# A minibinder against a putative pterin-4-alpha-carbinolamine dehydratase

The starting design was a 71-residue minibinder that laid one of its strands alongside a strand of its target, a putative pterin-4-alpha-carbinolamine dehydratase. Every outcome here rests on a computed assessment of predicted structures; nothing was measured.

Target sequence: MENDRVLLGFGEIDAQIADTAFRRDGSRLVAEYETGDFSGAVRLLDRVAEAAEEFNHHPDVRLAWGRIVFELRSHDVGGVTARDIRLAHRIERLAAG

Starting binder: PSGAEVEVKSKNGVVPSTEVSDDEEESDDPNVVDIKWRSRDGRPRRLRIDLGENFEDADPEDFEITIRWPD

Structure prediction before any mutation:
Amino acid sequence: MENDRVLLGFGEIDAQIADTAFRRDGSRLVAEYETGDFSGAVRLLDRVAEAAEEFNHHPDVRLAWGRIVFELRSHDVGGVTARDIRLAHRIERLAAG
Amino acid sequence: PSGAEVEVKSKNGVVPSTEVSDDEEESDDPNVVDIKWRSRDGRPRRLRIDLGENFEDADPEDFEITIRWPD
């Protein structure tokens, strides 16, 4: 069984998020999505909240007009784990529609 | 059990009201934001944010809503 609490190395993280809007910012992943208006940002957040409940892993969110920022990290280990990577890719797919 | 904590910041000092409920009704008021999800026990949840201002014209930096899920 893979341990979802294992901190990933920075190079591995960068490689696994390269095809997403997420970038590594120290020990967390950050992505900004432009949504054109506030209701677009809210719709994306609603879908992400559902996925976060499914994964039992939740982002921090900053919501503004026409954009939404997701910040991912595993607080229990103080950095980025496979949980963060999975949620990042799910958010990317949800953002693409 | 919602898990979400909401803070709203505004550069102009306007603080919107917030309400969390089990109701899945949506508002068609452009100044009202509904965020929907389901809690772990399967209940529908709605966070309603009433901005009350002309937020459609707001500069993105005039408002920032921070949502954190404690876990």

In the binder's fifth strand, Ile65 and Ile67 made backbone hydrogen bonds to target Leu63 and Val61. Nearby, binder Glu64 formed a salt bridge with target Arg62, binder Arg68 lay against target Asp60, and binder Trp69 met target His58 and Val61.

Val33 and Ile35, in the binder's third strand, covered Phe38, Val42 and Leu45 on a target helix. Binder Leu51, Phe55 and Ile65 also gathered around target Phe38, while binder Phe55 and Ala58 reached target Trp65. Each trial began from the best design so far, called the parent.

## The loop facing target Phe38 and Trp65, and the adjoining strand

Trial 1 combined F55K, P60L and I65L, and ranked about level with the parent. Lysine at binder position 55 gave up the phenylalanine's contacts with target Phe38 and Trp65, and the new Leu60 only grazed that tryptophan. Binder Leu65 kept the backbone bond to target Leu63 but lost target Phe38. The contacts do not explain why these losses cost so little.

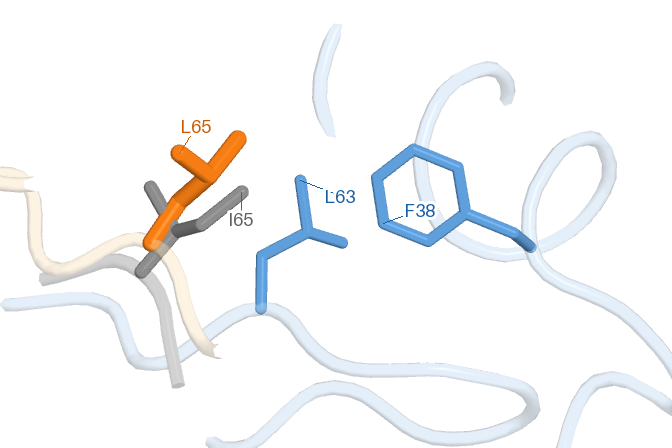
The I65L change, with the old side chain in gray, the new one in orange, and target Phe38 and Leu63 in blue. Here and below, any dashes link polar atoms that lie close in one sampled model; the text goes by what most predictions agree on, which may be fewer bonds.

In trial 2, P16Y, A58V and E61R left predicted binding essentially unchanged. Binder position 16 stayed off the interface. The new Arg61 settled against target Trp65, but binder positions 55 and 58 both let go of that ring, so gains and losses may have cancelled.

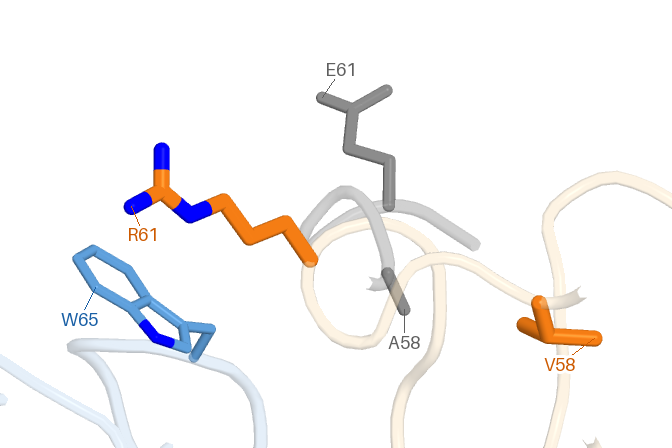
E61R and A58V near target Trp65, with the old binder laid onto the new pose.

Trial 3 made R40H, F63D and E64K, and the variant was less likely to bind, by the model. Its placement was too uncertain to read contacts from. In the parent, binder Glu64 had paired with target Arg62, so a lysine there may have turned attraction into repulsion, although either accompanying change could share the blame.

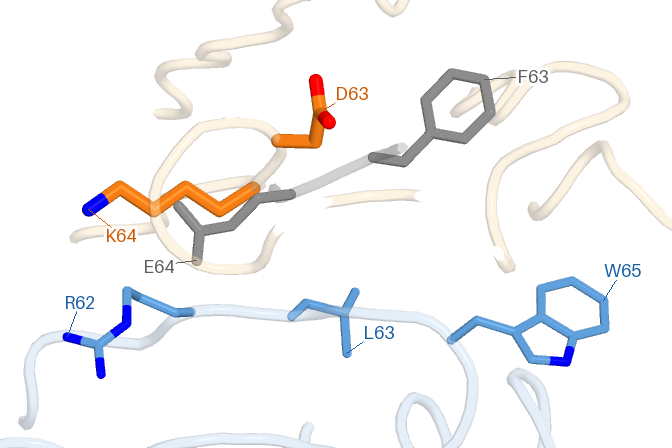
E64K and F63D with target Arg62, Leu63 and Trp65.

Trial 4 took A58V alone and ranked much like the parent. Binder Ala58 had touched target Trp65, whereas the bulkier valine found no steady partner, and binder Ile65 came away from target Phe38. Neither contact appears to have been essential.

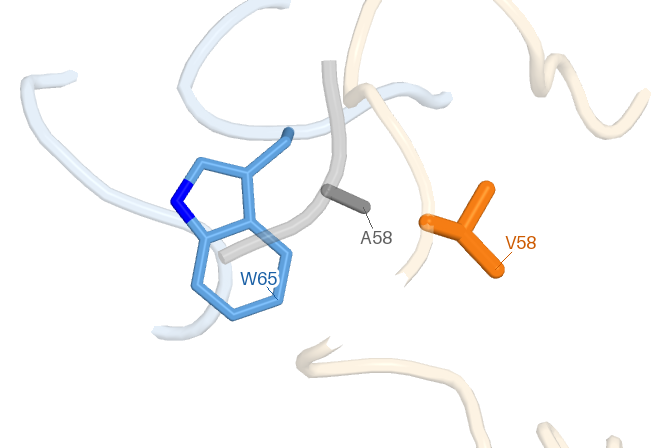
A58V beside target Trp65.

With R40D, trial 5 was predicted to bind about as well as the parent. Binder Arg40 had no lasting contact with the target, which may be why reversing its charge mattered little. The variant's pose was uncertain, however.

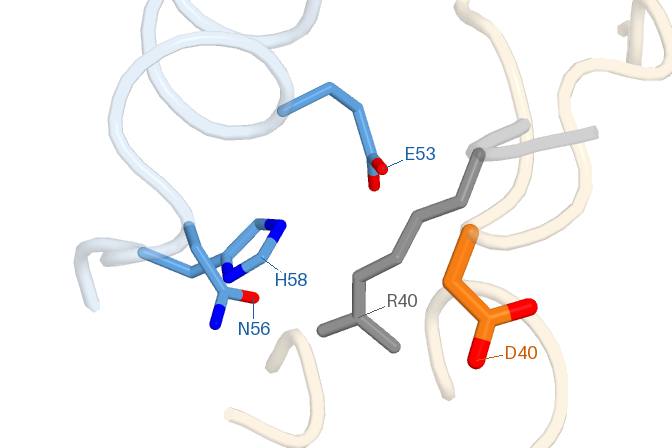
R40D with target Glu53, Asn56 and His58, the variant laid onto the earlier design's pose.

Trial 6 brought together R40K, F55Q and F63N, and ranked worse. No reliable pose emerged. Binder Phe55 had rested on target Phe38 and Trp65, and binder Phe63 had skimmed target Leu63, Ala64 and Trp65. Since trial 1 tolerated losing Phe55, suspicion falls on binder Phe63, which also turned polar in trial 3, but it was never changed alone.

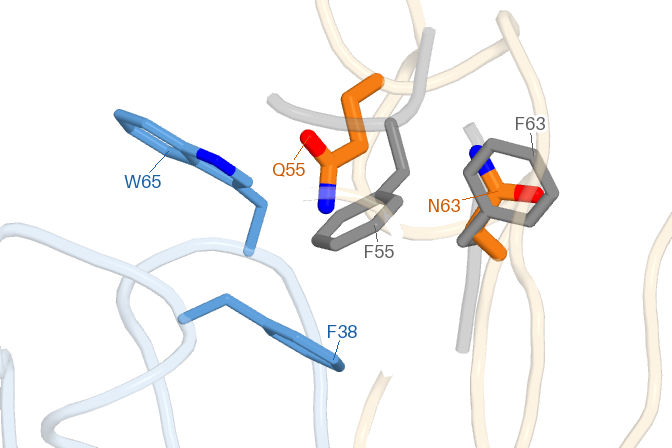
F63N and F55Q with target Phe38 and Trp65.

## The target helix and the rim of the interface

Trial 7, I35V, made no real difference to the ranking. Binder Ile35 had leaned on target Leu45, and valine offers similar branched, nonpolar chemistry with one carbon fewer. The variant could not be placed with confidence, so whether the contact survived is unclear.

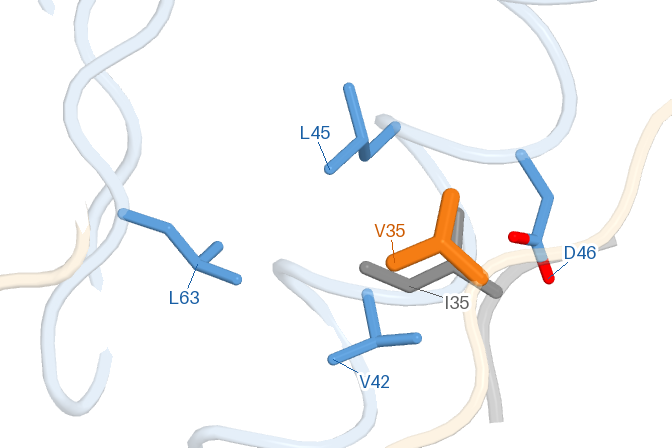
I35V among target Val42, Leu45, Asp46 and Leu63.

In trial 8, D71E left the design about as likely to bind, by the model. The binder's terminal aspartate had only brushed target His57, His58 and His75. Glutamate keeps the charge on a longer side chain, though here too the pose was doubtful.

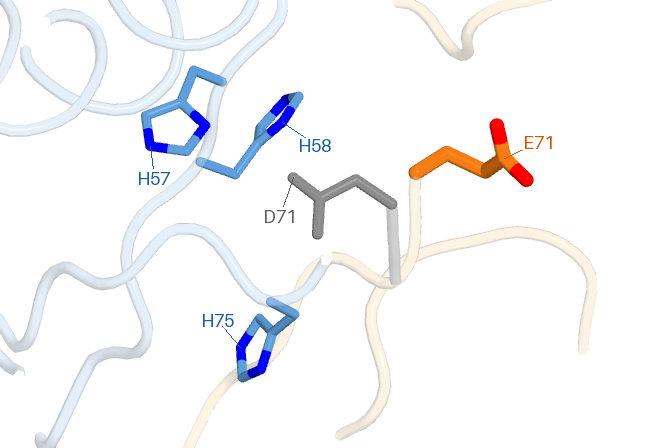
D71E near target His57, His58 and His75.

## The binder loop from position 53 to 61

Trial 9 introduced F55Y and ranked on a par with the parent. Despite adding only a hydroxyl, tyrosine reduced the contacts with target Phe38 and Trp65 to a light touch on the latter, and binder Ile65 also lost target Phe38. As in trial 1, the packing of binder Phe55 seemed dispensable.

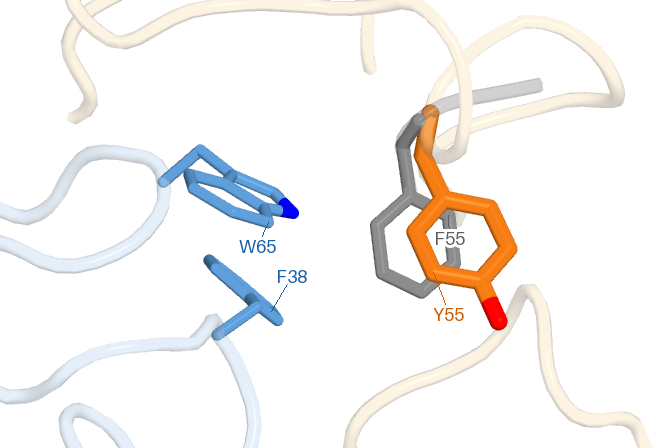
F55Y with target Phe38 and Trp65.

D57E, in trial 10, was predicted neither to stabilize nor to destabilize the complex. Neither acid engaged the target steadily. Elsewhere, binder Ile35 picked up target Val42 without evident benefit, and the starting design remained the parent.

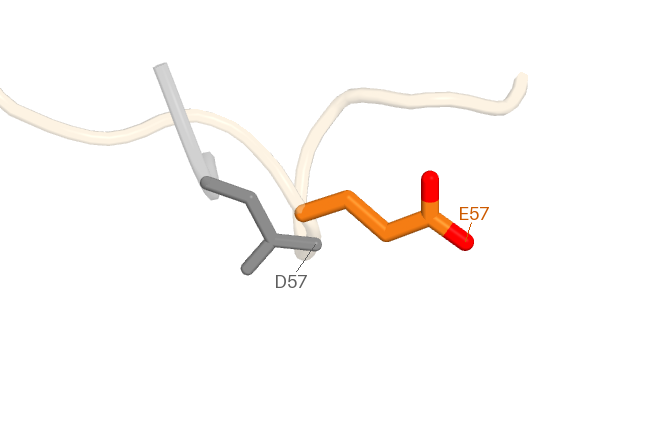
D57E, with no target residue close enough to be drawn.

Trial 11 combined D23V, P60W and E61R, and was predicted to bind far better. Where binder Pro60 had hardly reached target Ala64 and Trp65, tryptophan lay against both target Phe38 and Trp65. Binder Arg61 also met target Trp65, which the glutamate had not, while binder Val23 stayed off the interface. Farther away, binder Ile35 gained target Val42, binder Trp37 gained target Glu50, and binder Arg40 made a backbone hydrogen bond to target Glu53. Binder Phe55 and Ile65 lost target Trp65 and Phe38, respectively.

A broad indole ring can cover aromatic surface that proline cannot, and arginine's flat, positive tip suits a tryptophan face. The two may have worked together, since E61R brought no net gain in trial 2, but this trial cannot divide the credit. All three changes were carried forward.

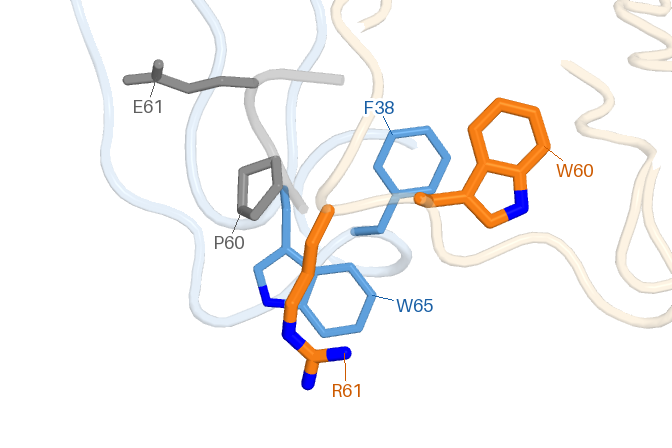
P60W and E61R with target Phe38 and Trp65, the old binder laid onto the new pose.

Trial 12 added E53N and ranked far better than its new parent. Binder position 53 had no steady target contact before or after, so direct contacts do not explain the gain. Binder Arg40 traded its hydrogen bond to the target's own Glu53 for contact with target Glu54, and binder Asp71 settled against target His75. Shedding a negative charge may have helped against this acid-rich site, or the loop may have shifted. This variant became the parent.

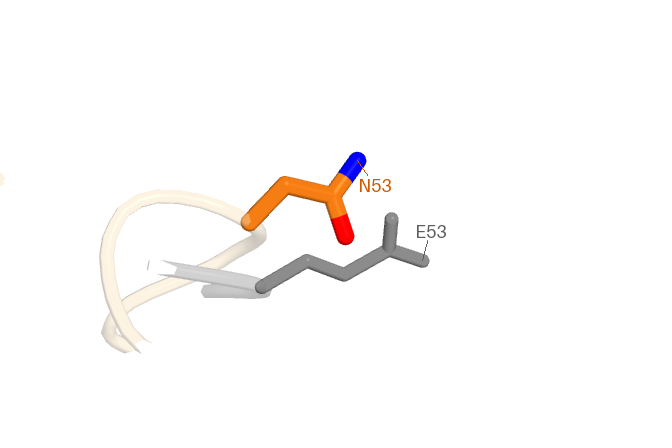
E53N in the binder, with no target residue near enough to be shown.

## The third strand and the aromatic patch

In trial 13, I35V, K36E and W60P were predicted to destabilize the complex greatly. Binder Val35 still reached target Leu45. Binder Glu36 kept the backbone hydrogen bond to target Asp46 but put a like charge beside it. Proline at binder position 60 touched target Trp65, whereas the parent's tryptophan had covered target Phe38, and the contacts with target Glu54 and His75 also disappeared. Repulsion and lost aromatic cover are both plausible causes; I35V seems less so, having been neutral in the starting design.

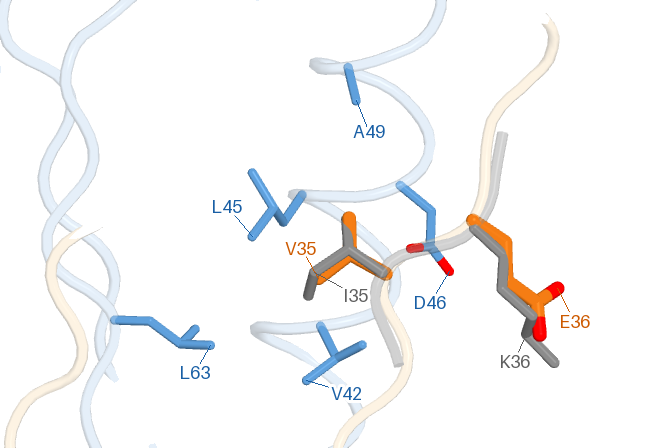
I35V and K36E with target Val42, Leu45, Asp46, Ala49 and Leu63.

Trial 14 made the single change R61K, and the design was far less likely to bind, by the model. Lysine still lay against target Trp65, and binder Trp60 even gained contact with that ring, so the contacts alone do not account for the drop. Because the charge was conserved, the result suggests that arginine's flat guanidinium group mattered, perhaps by stacking on the indole.

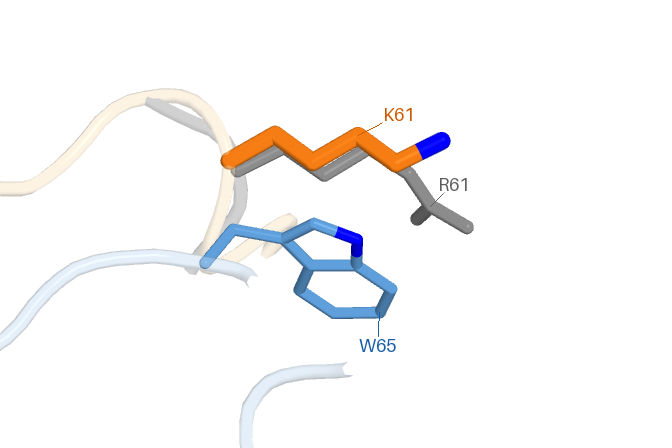
R61K beside target Trp65.

Trial 15, V33L, ranked far below the parent. Binder Val33 had touched target Phe38, and leucine reached target Val42 as well. Meanwhile, binder Arg40 moved from target Glu54 to Asn56, and binder Asp71 left target His75. The larger side chain may have nudged the binder out of position, and leucine also favors strands less than valine does.

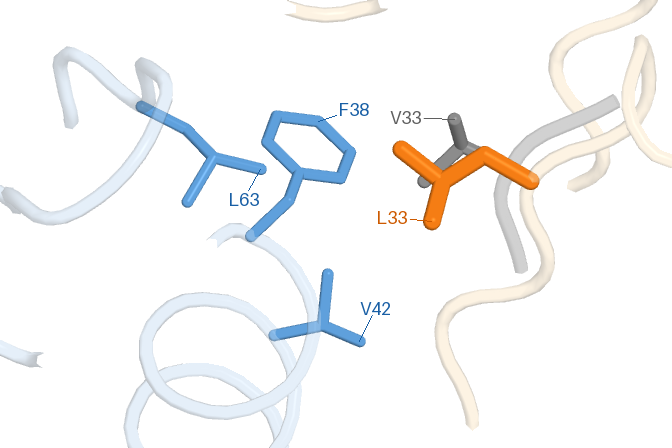
V33L with target Phe38, Val42 and Leu63.

## The paired strand and the binder's tail

With K36R, E64D and R68Q, trial 16 was predicted to bind far worse. Binder Arg36 retained the backbone bond to target Asp46, and binder Gln68 stayed against target Asp60, though without arginine's complementary charge. In this parent, binder Glu64 had lain along target Arg62 while forming a salt bridge with target Arg67; the shorter aspartate bridged to Arg62 instead.

Binder Arg40 also lost target Glu54, and added contacts with target Phe38, Val42 and Trp65 did not compensate. Poorer charge pairing along the strand is a reasonable guess, but none of these changes was tested alone.

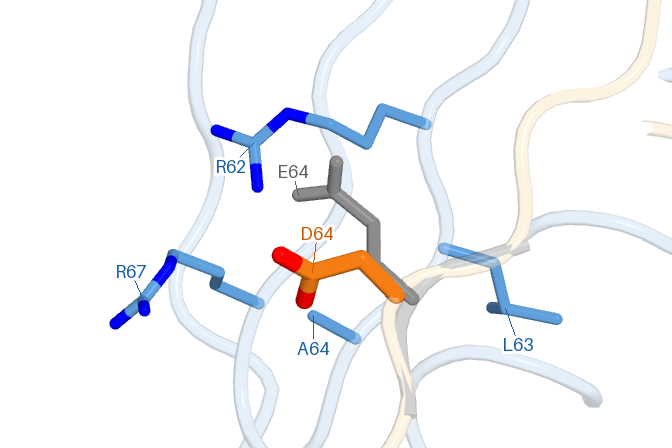
E64D with target Arg62, Leu63, Ala64 and Arg67.

Trial 17 introduced W69N, which ranked far worse. Asparagine kept the contact with target His58 and added hydrogen bonds to the backbone of target Pro59 and, through its own backbone, to target Asp60. Binder Trp60 gained target Trp65, but binder Trp37 came away from Ala49, Glu50 and Glu53 on the target helix. The new bonds apparently could not replace a large ring that may have helped seat this end of the binder.

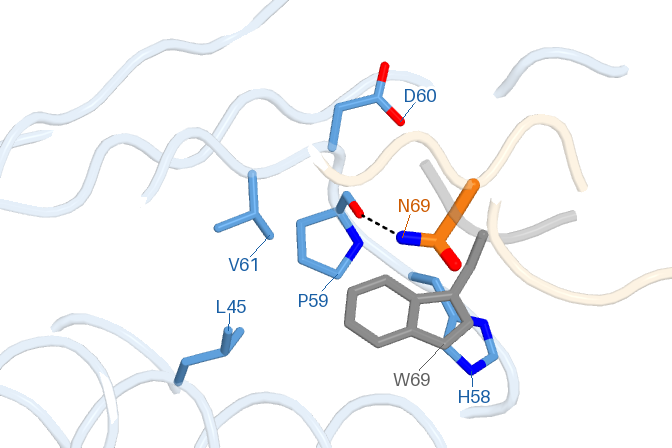
W69N with target Leu45, His58, Pro59, Asp60 and Val61.

## The whole interface

The best design came from trial 12. It carried D23V, E53N, P60W and E61R, ranked far better than the start, and had a confidently predicted interface.

Final binder: PSGAEVEVKSKNGVVPSTEVSDVEEESDDPNVVDIKWRSRDGRPRRLRIDLGNNFEDADWRDFEITIRWPD

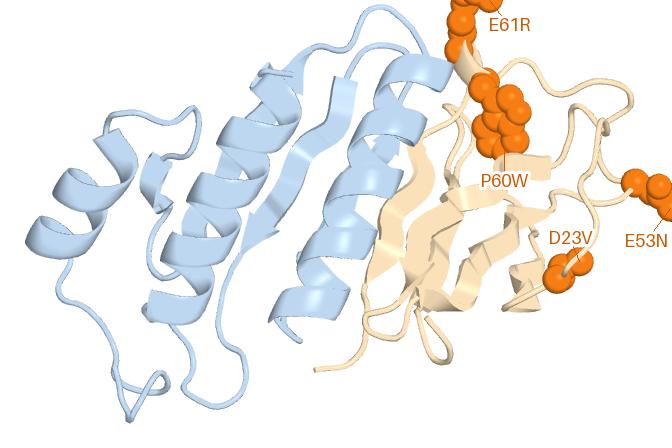
The final complex, with the target in pale blue, the binder in pale orange, and side chains that differ from the start as orange spheres.

The predictions favor a binder that pairs its backbone at positions 65 and 67 with target Leu63 and Val61 while covering the aromatic patch at target Phe38 and Trp65. At that patch they favor arginine over lysine at binder position 61 and, on less direct evidence, tryptophan at 60. Along the target helix, the preferred binder had a compact valine at 33, a branched nonpolar residue at 35 and tryptophan at 37. It also had tryptophan at 69 beside target His58, and Glu64 and Arg68 facing opposite charges on the target strands. Away from direct contact, asparagine was favored over glutamate at binder position 53.

The predictions argue against leucine at binder position 33 and against trading the ring at 69 for a small polar group, even though both added contacts. More tentatively, because the changes came in groups, they disfavor an acid at binder position 36 near target Asp46, a polar residue in place of binder Phe63, and disturbing the charge pairs at binder positions 64 and 68.